Q: What is the target, and what design do we start from?

A: The target is a DUF7718 domain-containing protein from Chloroflexota, possibly just one domain of it: MTEREFLIYLDPETRLCRYRHYHVSDGKEITEFRIQLEVLVKGEWYAVVRYDTAHGTPHRDILHPNGEQTKDWFEGYSVADVLTIGQSDIMENWPSYRDRFIKEMKK

The binder is an antibody Fv, its heavy chain (HC) and light chain (LC) each numbered sequentially: VH: EVQLQESGAELVRPGTSVKMSCKAAGYTFTDYDMGWVKQRPGHGLEWIGDIDPKNGETNYNEKFKGKATLTADTSSSTAYMQLSSLTSEDSALYYCARRQWLTGPTIDYWGQGTLVTVSA VL: DIVMTQSPASLSASVGETVTITCRASENIPFFLTWYQQKQGKSPQLLVYNGNQRAEGVPSRFSGSGSGTQFSLKINSLQPEDFGSYYCQHYDFFSSTFGTGTKLEIK

The two are predicted to dock like this:
Amino acid sequence: MTEREFLIYLDPETRLCRYRHYHVSDGKEITEFRIQLEVLVKGEWYAVVRYDTAHGTPHRDILHPNGEQTKDWFEGYSVADVLTIGQSDIMENWPSYRDRFIKEMKK
Amino acid sequence: EVQLQESGAELVRPGTSVKMSCKAAGYTFTDYDMGWVKQRPGHGLEWIGDIDPKNGETNYNEKFKGKATLTADTSSSTAYMQLSSLTSEDSALYYCARRQWLTGPTIDYWGQGTLVTVSA
Amino acid sequence: DIVMTQSPASLSASVGETVTITCRASENIPFFLTWYQQKQGKSPQLLVYNGNQRAEGVPSRFSGSGSGTQFSLKINSLQPEDFGSYYCQHYDFFSSTFGTGTKLEIK
């Protein structure tokens, strides 16, 4: 059983947005993961969207500055499929997720 | 400084086996995976497989299963690759390559290569 | 398995020109696209990782871009030391594939 974690800056020139990755594998397949988009605002890192396998079923959390979150469950999906979906979602949409979060903070 | 020193060139006959080495220095050997890459003229680079020295776990390119065997000796900080049942298709330059995980699974350092020539 | 196809296979250009090399994946790969440079008679060297992040010491005239199935390496204002071969690579957690390679030659 192997655990891996790493961090990728999505805006390498400014380093204000990053992808945080954690997974567990059994050598053949990924069995658990937690991936999230983080944004730096006023010196503090915030999780903005997260995909993980907590509680046995993969899901996405949409996170808000007020502490609320919306959870979307991926019933019937494999762990590997949701990991790919989540990575693609974060890679494609991180600027929109960032802009939404920052706009919400200003209220 | 990270160094990967590979063993010297090999001239071998078809049907035999060869075992090459990659001695690592300048870092904690068990903290990184060691990959192996084949290069023939006109064929570019081919990933053979990699090994986690900490626990001996390996991943192989399907093309090289049964051809290549990867091992590691943590006491000497040395990774090994054995090629079996050699044919002329195995004549190539073989690199060891360190795979890091801090910024995702990428190769950050390469050895100088071991030239294997399979000749009747 | 994922197939990585580079184009062009070979390219002639003059010092001072700007060139673009492409890498196409047979499947969506949200991250983990790496570019290597190999000068004649030398080992490959890491150039760009995670699609768009330059390795330490790599000049800013090199830039990576793309996502999904289509990735590019752009070299602005070619220098004499930039001629050689370029390879893309996809690593997932259990396997890897190199691209077919691009040879960049002086015109």
């Amino acid at each position: 059983m192997t655990e891996r974690e790493f961090l990728i800056y999505l805006d390498p020139e400014t380093r204000l947005c990053r992808y945080r990755h954690y997974h567990v594998s059994d050598g053949k397949e990924i069995t658990e993961f937690r991936i999230q988009l983080e944004v730096l605002v006023k010196g503090e890192w915030y999780a903005v969207v997260r995909y993980d396998t907590a509680h046995g079923t993969p899901h996405r959390d949409i996170l808000h500055p007020n502490g609320e979150q919306t959870k979307d469950w991926f019933e019937g999906y494999s762990v590997a499929d949701v990991l790919t979906i989540g990575q693609s979602d974060i890679m494609e949409n991180w600027p929109s997720y960032r802009d939404r979060f920052i706009k919400e903070m200003k209220k | 400084e990270v160094q990967l020193q590979e063993s010297g060139a090999e001239l071998v006959r078809p049907g035999t086996s060869v075992k090459m080495s990659c001695k690592a220095a300048g870092y904690t050997f068990t903290d990184y995976d060691m990959g192996w890459v084949k290069q023939r003229p006109g064929h570019g680079l081919e990933w053979i497989g990699d090994i986690d020295p900490k626990n001996g776990e390996t991943n192989y390119n399907e093309k090289f299963k049964g051809k290549a065997t990867l091992t590691a000796d943590t006491s000497s900080s040395t990774a090994y690759m054995q090629l079996s049942s050699l044919t002329s298709e195995d004549s190539a330059l073989y690199y060891c390559a360190r795979r890091q995980w801090l910024t995702g699974p990428t190769i950050d350092y390469w050895g100088q290569g071991t030239l294997v020539t399979v000749s009747a | 398995d994922i197939v990585m196809t580079q184009s062009p296979a070979s390219l002639s250009a003059s010092v001072g020109e700007t060139v673009t090399i492409t890498c196409r994946a047979s499947e969506n790969i949200p991250f983990f696209l790496t570019w290597y440079q190999q000068k004649q008679g030398k080992s490959p060297q890491l150039l760009v990782y995670n699609g768009n992040q330059r390795a330490e010491g790599v000049p800013s005239r090199f830039s990576g871009s793309g996502s999904g199935t289509q990735f590019s390496l752009k070299i602005n204002s070619l220098q004499p030391e930039d001629f050689g071969s370029y390879y893309c690579q996809h690593y997932d957690f259990f396997s890897s594939t190199f691209g077919t390679g691009t040879k960049l030659e002086i015109k």

All structures and outcomes here are computed, and none has been checked by experiment.

Q: How does it sit?

A: HC Asp33 and Asp52 form salt bridges with target Arg4. HC Trp101 and LC Phe32 and Phe93 cover a strand surface around target Phe6, while LC Phe94 lies along target Ser25 to Ile30. LC CDR1 meets the helix bearing target Gln87, and LC Arg54 pairs with target Glu13. Each trial is compared with the parent sequence, meaning the best design so far.

Q: Is the HC L102K + LC Q53N + LC F93L variant predicted to strengthen or weaken binding?

A: Predicted to strengthen it, so it becomes the parent sequence. HC Lys102 makes a backbone-to-backbone hydrogen bond with target Leu7, which the leucine only grazed. LC Asn53 keeps glutamine's contacts with target Tyr9 and Pro12. The smaller LC Leu93 holds target His23 and Ile30 but releases Phe6 and His21. No single mutation can take the credit.

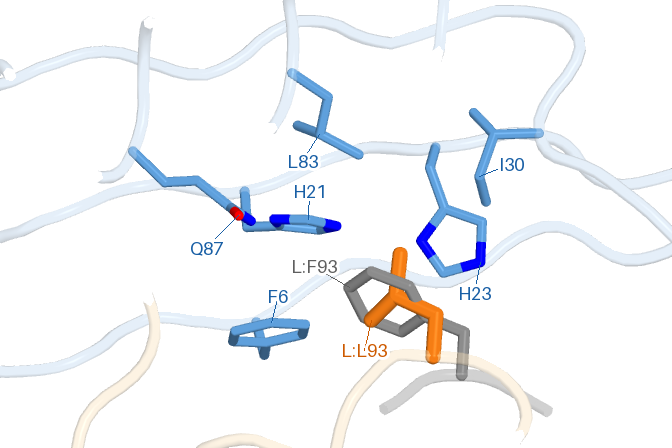
LC F93L near target Phe6, His21, His23 and Ile30, with the old side chain gray, the new one orange and target residues blue. Each close-up shows one of several predicted models, with close polar atoms joined by dashes; the text follows the consensus of the predictions, so the two can differ.

Q: If we make HC D33E + HC P105I + LC N52S, do we lose predicted affinity?

A: Yes, it falls sharply. HC Glu33 still pairs with target Arg4, and the other two positions remain marginal contacts. HC Lys102 loses its backbone bond to target Leu7, perhaps because replacing a rigid proline reshapes HC CDR3.

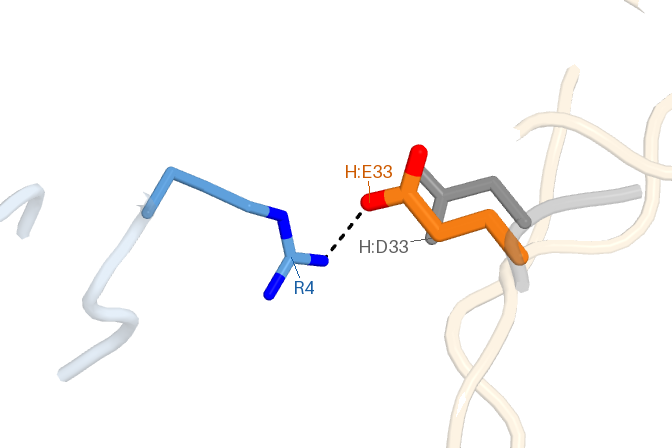
HC D33E beside target Arg4.

Q: Quick sanity check on LC I29G: predicted gain, loss, or wash?

A: Gain, and it carries forward. The isoleucine had no steady target contact, the glycine only brushes target Thr84 and Gln87, and HC Asn55 loses a hydrogen bond to target Thr2. Those contacts don't explain the gain, though glycine's flexibility may let the loop settle against the helix.

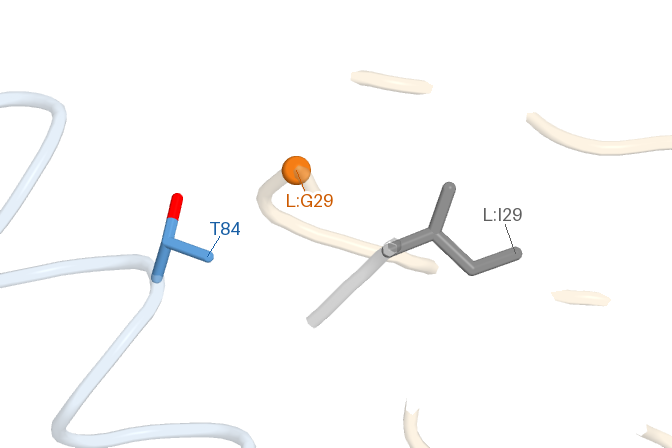
LC I29G near target Thr84, with the old binder laid onto the new pose.

Q: Say we engineered LC F31Y into the binder. Gain, loss, or no real change in modelled binding?

A: No real change, so the parent sequence stays. Both residues make a backbone hydrogen bond to target Gln87, which needs no help from an added hydroxyl.

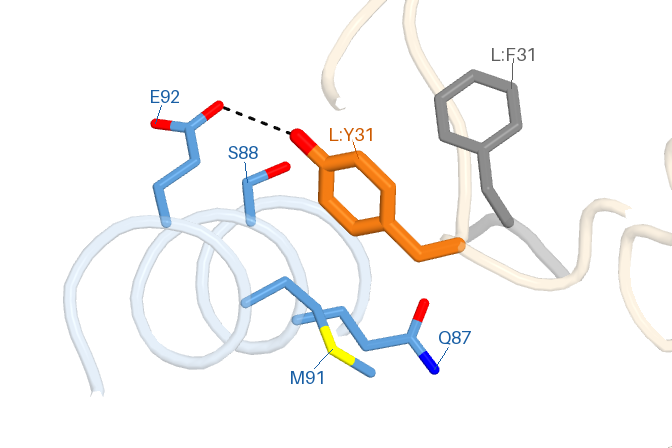
LC F31Y with target Gln87, Ser88, Met91 and Glu92.

Q: Tell me plainly whether LC G29S + LC F31Y + LC N53A helps or harms predicted binding.

A: Harms, badly. LC Ala53 gives up asparagine's hydrogen bond to the target Tyr9 backbone and its packing against Pro12. LC Ser29 only skims target Ser88, while LC Tyr31 bonds to and rests against target Gln87. Since the tyrosine was neutral alone, suspicion falls on the other mutations.

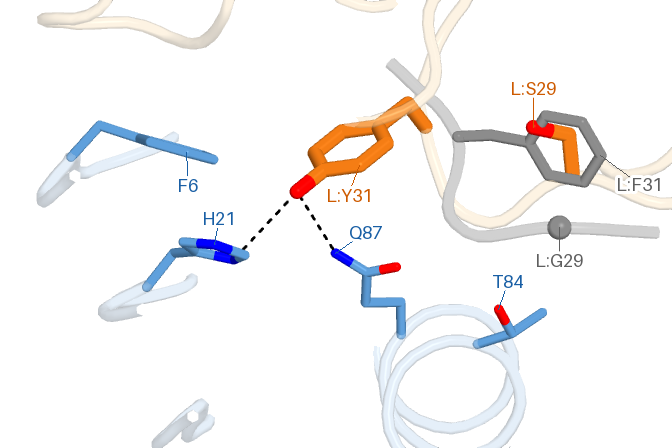
LC F31Y and G29S near target Thr84 and Gln87.

Q: Can the LC N53Q variant out-bind the parent sequence in the model?

A: No, it falls far short. Glutamine keeps both the bond to the target Tyr9 backbone and the contact with Pro12, so the contacts offer no explanation. The shorter asparagine may simply present the same amide with better geometry.

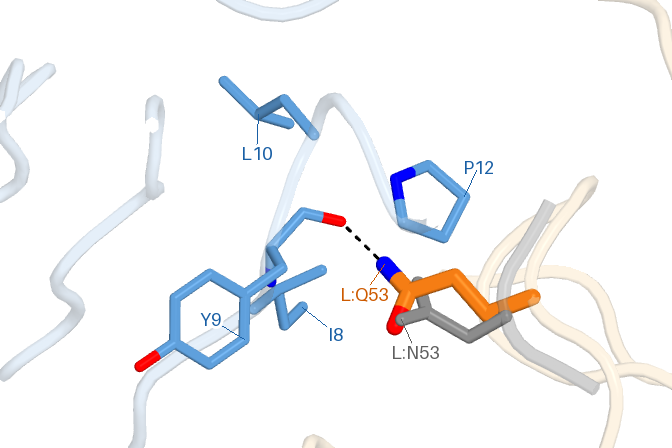
LC N53Q beside target Tyr9 and Pro12.

Q: Is HC T103P predicted to strengthen or weaken binding?

A: Predicted to weaken it greatly. The threonine only grazed target Phe6, Leu7 and Ile8, and proline grazes the last two. Neighboring HC Lys102 loses its bond to target Leu7. Proline restricts the backbone and lacks an amide hydrogen, which may suit a loop lying along a strand poorly.

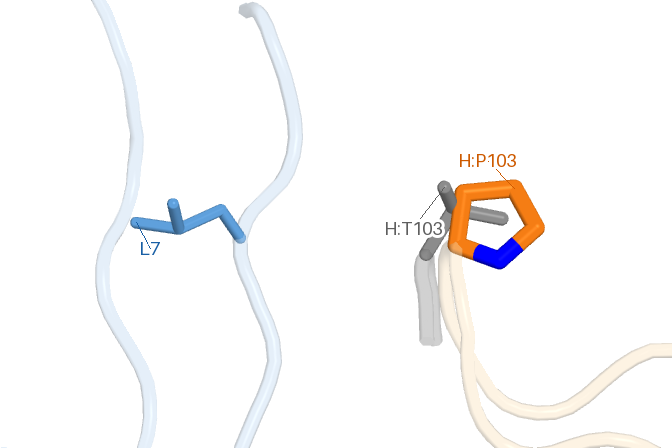
HC T103P beside target Leu7.

Q: If we make HC D33S + HC E57L + LC F31Y, do we lose predicted affinity?

A: Yes, heavily, and no reliable binding arrangement emerges. Serine cannot replace the salt bridge from HC Asp33 to target Arg4, a plausible cause. HC Glu57 was only lightly touching target Met1, Thr2 and Gly27, and LC F31Y was harmless alone.

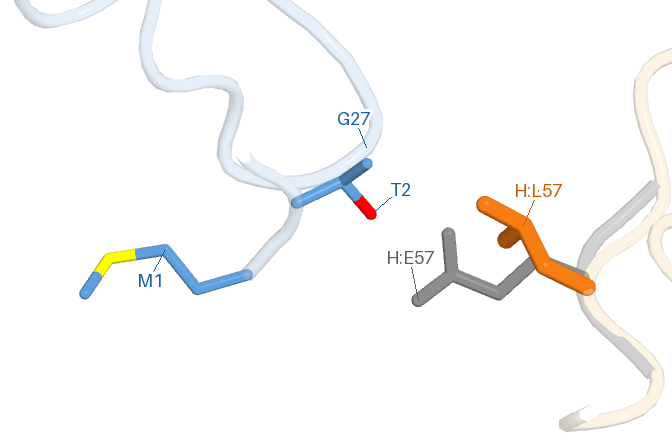
HC E57L near target Met1, Thr2 and Gly27, with the variant laid onto the earlier pose.

Q: Quick check on LC G29I + LC G51R + LC L93F: predicted gain, loss, or wash?

A: Loss. LC Ile29 again has no steady contact, LC Arg51 newly reaches target Met91, and LC Phe93 regains target Phe6 and His21 while leaving Ile30. HC Pro105 comes off target Phe6. The new contacts don't compensate, possibly because the helpful glycine at LC position 29 is gone.

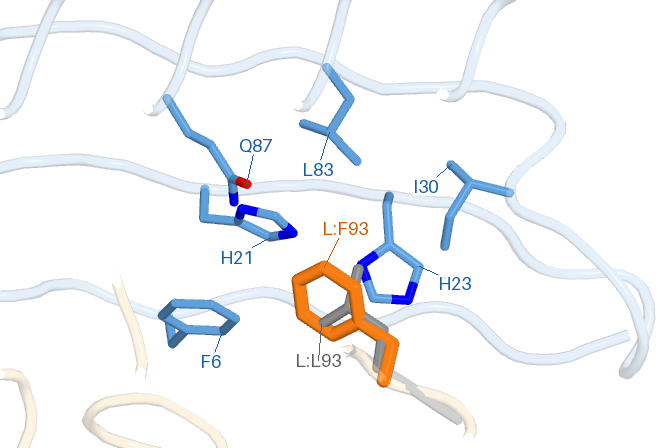
LC L93F among target Phe6, His21, His23 and Ile30.

Q: Say we engineered HC P105D. Gain, loss, or no real change in modelled binding?

A: A large loss, with the binder no longer placed convincingly. HC Pro105 rested against target Phe6. Aspartate would put a charge beside that nonpolar ring and remove proline's constraint on the loop. The earlier setback involving isoleucine here hints that shape matters too.

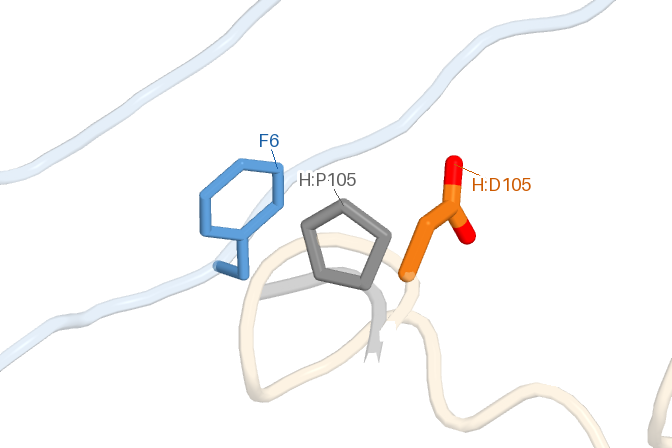
HC P105D near target Phe6, with the variant laid onto the earlier pose.

Q: Tell me plainly whether HC D52K + HC T103D + LC P30I helps or harms predicted binding.

A: Helps, and this is the new parent sequence. LC Ile30 extends proline's contact with target Leu83 to Thr84, a sensible fit for a branched nonpolar side chain. HC Asp52 had been only grazing target Arg4; the lysine leans on target Thr2, despite bringing like charge near Arg4. HC Asp103 stays peripheral, and HC Glu57 settles against target Gly27. Which mutation helps is unresolved, but the HC Lys102 backbone bond disappears, so it is evidently dispensable.

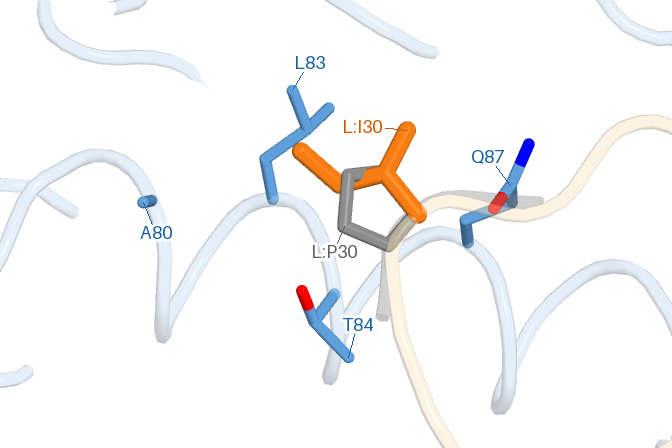
LC P30I with target Ala80, Leu83, Thr84 and Gln87.

Q: Can HC D31E + HC E57Y + LC N50F out-bind the parent sequence in the model?

A: No, it roughly ties and is not kept. LC Phe50 adds target Tyr19 and Met91 to asparagine's contact with Ile8. HC Tyr57 stays on target Gly27 and bonds to the Met1 backbone, while HC Glu31, like the aspartate, hardly reaches target Arg4. The extra contacts bring no net benefit.

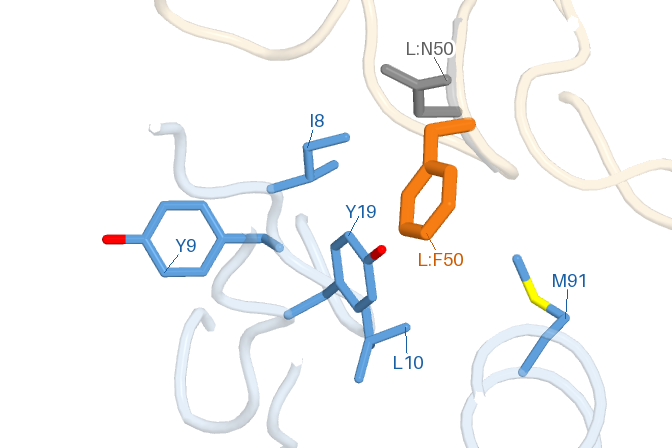
LC N50F near target Ile8, Tyr19 and Met91.

Q: Is LC I30S + LC N52I + LC F94W predicted to strengthen or weaken binding?

A: Predicted to weaken it considerably. Small, polar LC Ser30 abandons target Leu83 and Thr84. LC Trp94 keeps target Lys28 and Glu29 but loses Ser25, Gly27 and Ile30, suggesting the larger ring fits that turn less well. LC Ile52 gains packing on target Pro12, but LC Asn53 loses its bond to target Tyr9.

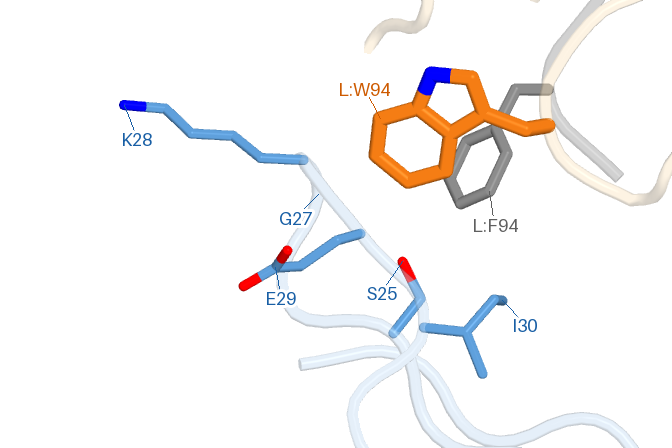
LC F94W along target Ser25, Gly27, Lys28, Glu29 and Ile30.

Q: If we make HC D33S + HC N59T + LC R54D, do we lose predicted affinity?

A: Yes, steeply, and the model finds no trustworthy pose. The mutations remove the partners of target Arg4 and Glu13, and LC Asp54 would probably repel that glutamate. HC Asn59 only brushed target Gly27. The damage cannot be apportioned, though both variants with HC Ser33 lose their pose.

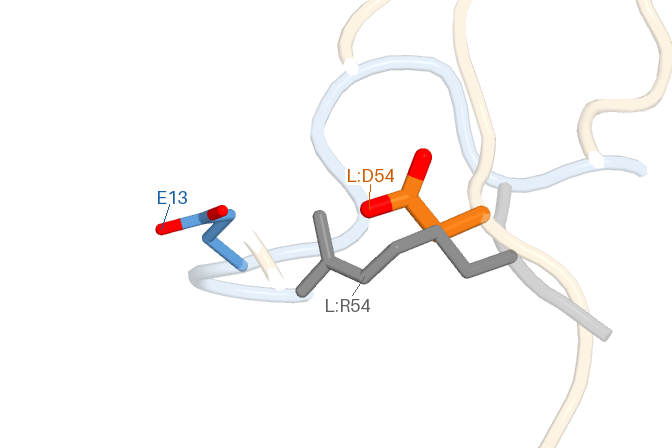
LC R54D near target Glu13, with the variant laid onto the earlier pose.

Q: Quick check on HC K52D + HC R99L + LC G51R: predicted gain, loss, or wash?

A: Loss. HC Asp52 removes the like-charge pairing but only skims target Thr2 and Arg4. Neither residue at HC position 99 makes steady contact. LC Arg51 again reaches target Met91, and again HC Pro105 leaves target Phe6; LC Ile30 also leaves target Leu83. The arginine's bulk may shift the binder, though it is never tested alone.

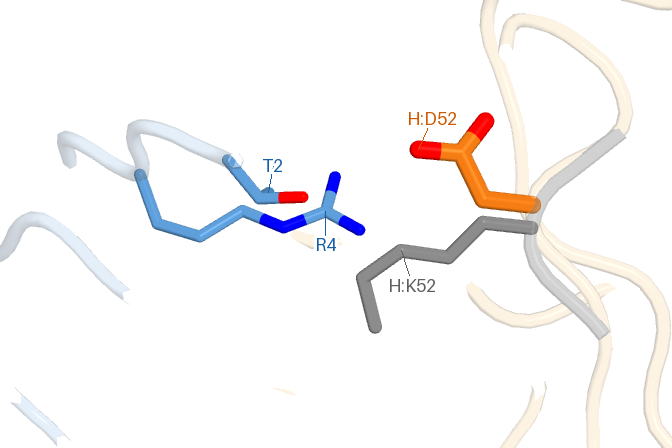
HC K52D beside target Thr2 and Arg4.

Q: Say we engineered HC D103P + LC N50A + LC L93A. Gain, loss, or no real change in modelled binding?

A: A large loss. LC Ala93 is too short to keep leucine's packing against target His23 and Ile30, and LC Ile30 slips off the target helix. LC Ala50 still meets target Ile8. HC Pro103 touches the target as lightly as the aspartate did, but proline here was already costly alone.

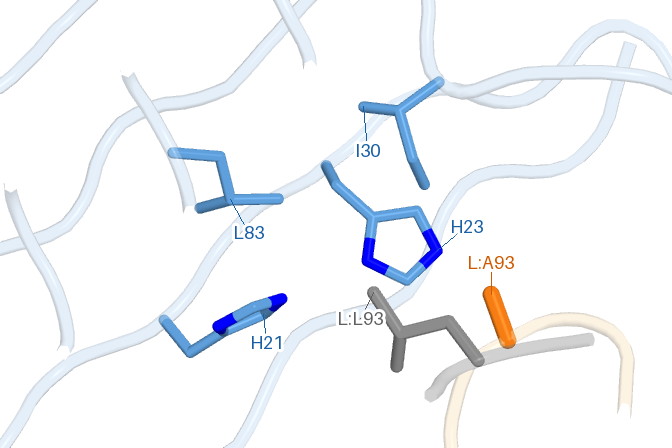
LC L93A near target His21, His23 and Ile30.

Q: Tell me plainly whether HC D103E + LC F32Y + LC N53Q helps or harms predicted binding.

A: Harms. LC Tyr32 keeps the ring's contacts with target Phe6 and Ile8 and adds a hydrogen bond to Gln87, while HC Glu103 remains peripheral. However, LC Gln53 misses the target Tyr9 backbone, and LC Ile30 loses target Leu83 and Thr84. Given its earlier cost, the glutamine is the leading suspect.

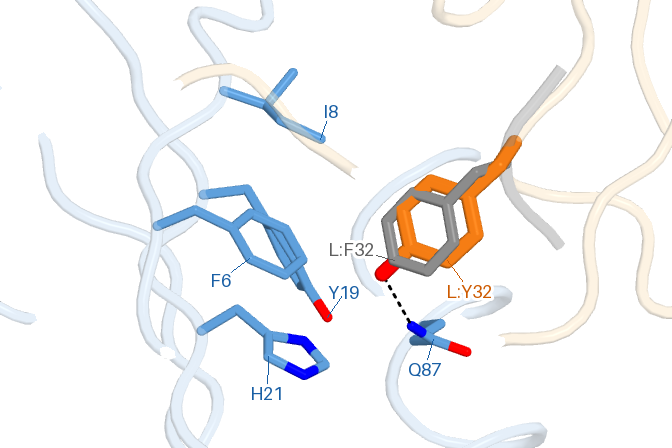
LC F32Y with target Phe6, Ile8 and Gln87.

Q: Can HC W101R + HC D103Y + LC F94R out-bind the parent sequence in the model?

A: No, it falls far short, with no dependable pose. HC Trp101 covered target Arg4, Phe6 and His23, and LC Phe94 covered the target's Ser25 to Ile30 stretch. Arginines would replace both rings with positive charge near target Arg4 and Lys28, a likely mismatch. Any effect of the bulkier HC Tyr103 cannot be separated out.

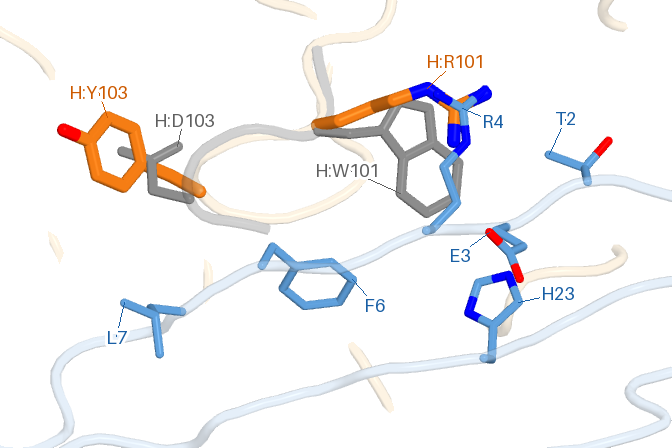
HC W101R and D103Y near target Arg4, Phe6, Leu7 and His23, with the variant laid onto the earlier pose.

Q: Which design comes out best overall?

A: The one carrying HC D52K + HC L102K + HC T103D + LC I29G + LC P30I + LC Q53N + LC F93L. It is predicted to bind far better than the start, with a confidently modelled interface.

Its sequences are: VH: EVQLQESGAELVRPGTSVKMSCKAAGYTFTDYDMGWVKQRPGHGLEWIGDIKPKNGETNYNEKFKGKATLTADTSSSTAYMQLSSLTSEDSALYYCARRQWKDGPTIDYWGQGTLVTVSA VL: DIVMTQSPASLSASVGETVTITCRASENGIFFLTWYQQKQGKSPQLLVYNGNNRAEGVPSRFSGSGSGTQFSLKINSLQPEDFGSYYCQHYDLFSSTFGTGTKLEIK

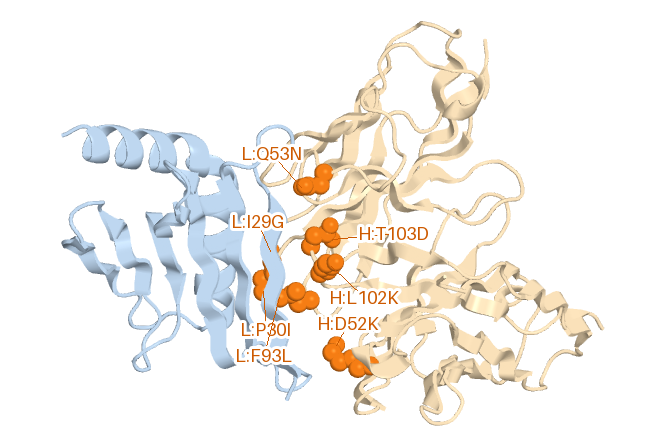
The final complex, with the target pale blue, the binder pale orange and side chains that differ from the start as orange spheres.

Q: What does this target want from a binder?

A: The predictions favor nonpolar cover over the target's Phe6, Ile8, His23 and Ile30, supplied by HC Trp101 and Pro105 and LC Phe32 and Leu93, with LC Phe94 on the adjoining turn. At the target helix, they favor flexible LC Gly29, with LC Ile30 against target Leu83 and Thr84; LC position 31 accepts phenylalanine or tyrosine. The best designs pair HC Asp33 with target Arg4, LC Arg54 with target Glu13, and the short amide of LC Asn53 with the target Tyr9 backbone.

Single mutations argue against proline at HC 103, aspartate at HC 105 and glutamine at LC 53. Combined mutations argue, less firmly, against removing the salt bridges, shrinking LC 30 or 93, putting arginine at LC 51, or trading the aromatic anchors for charges. Extra contacts alone are no guarantee of better predicted binding.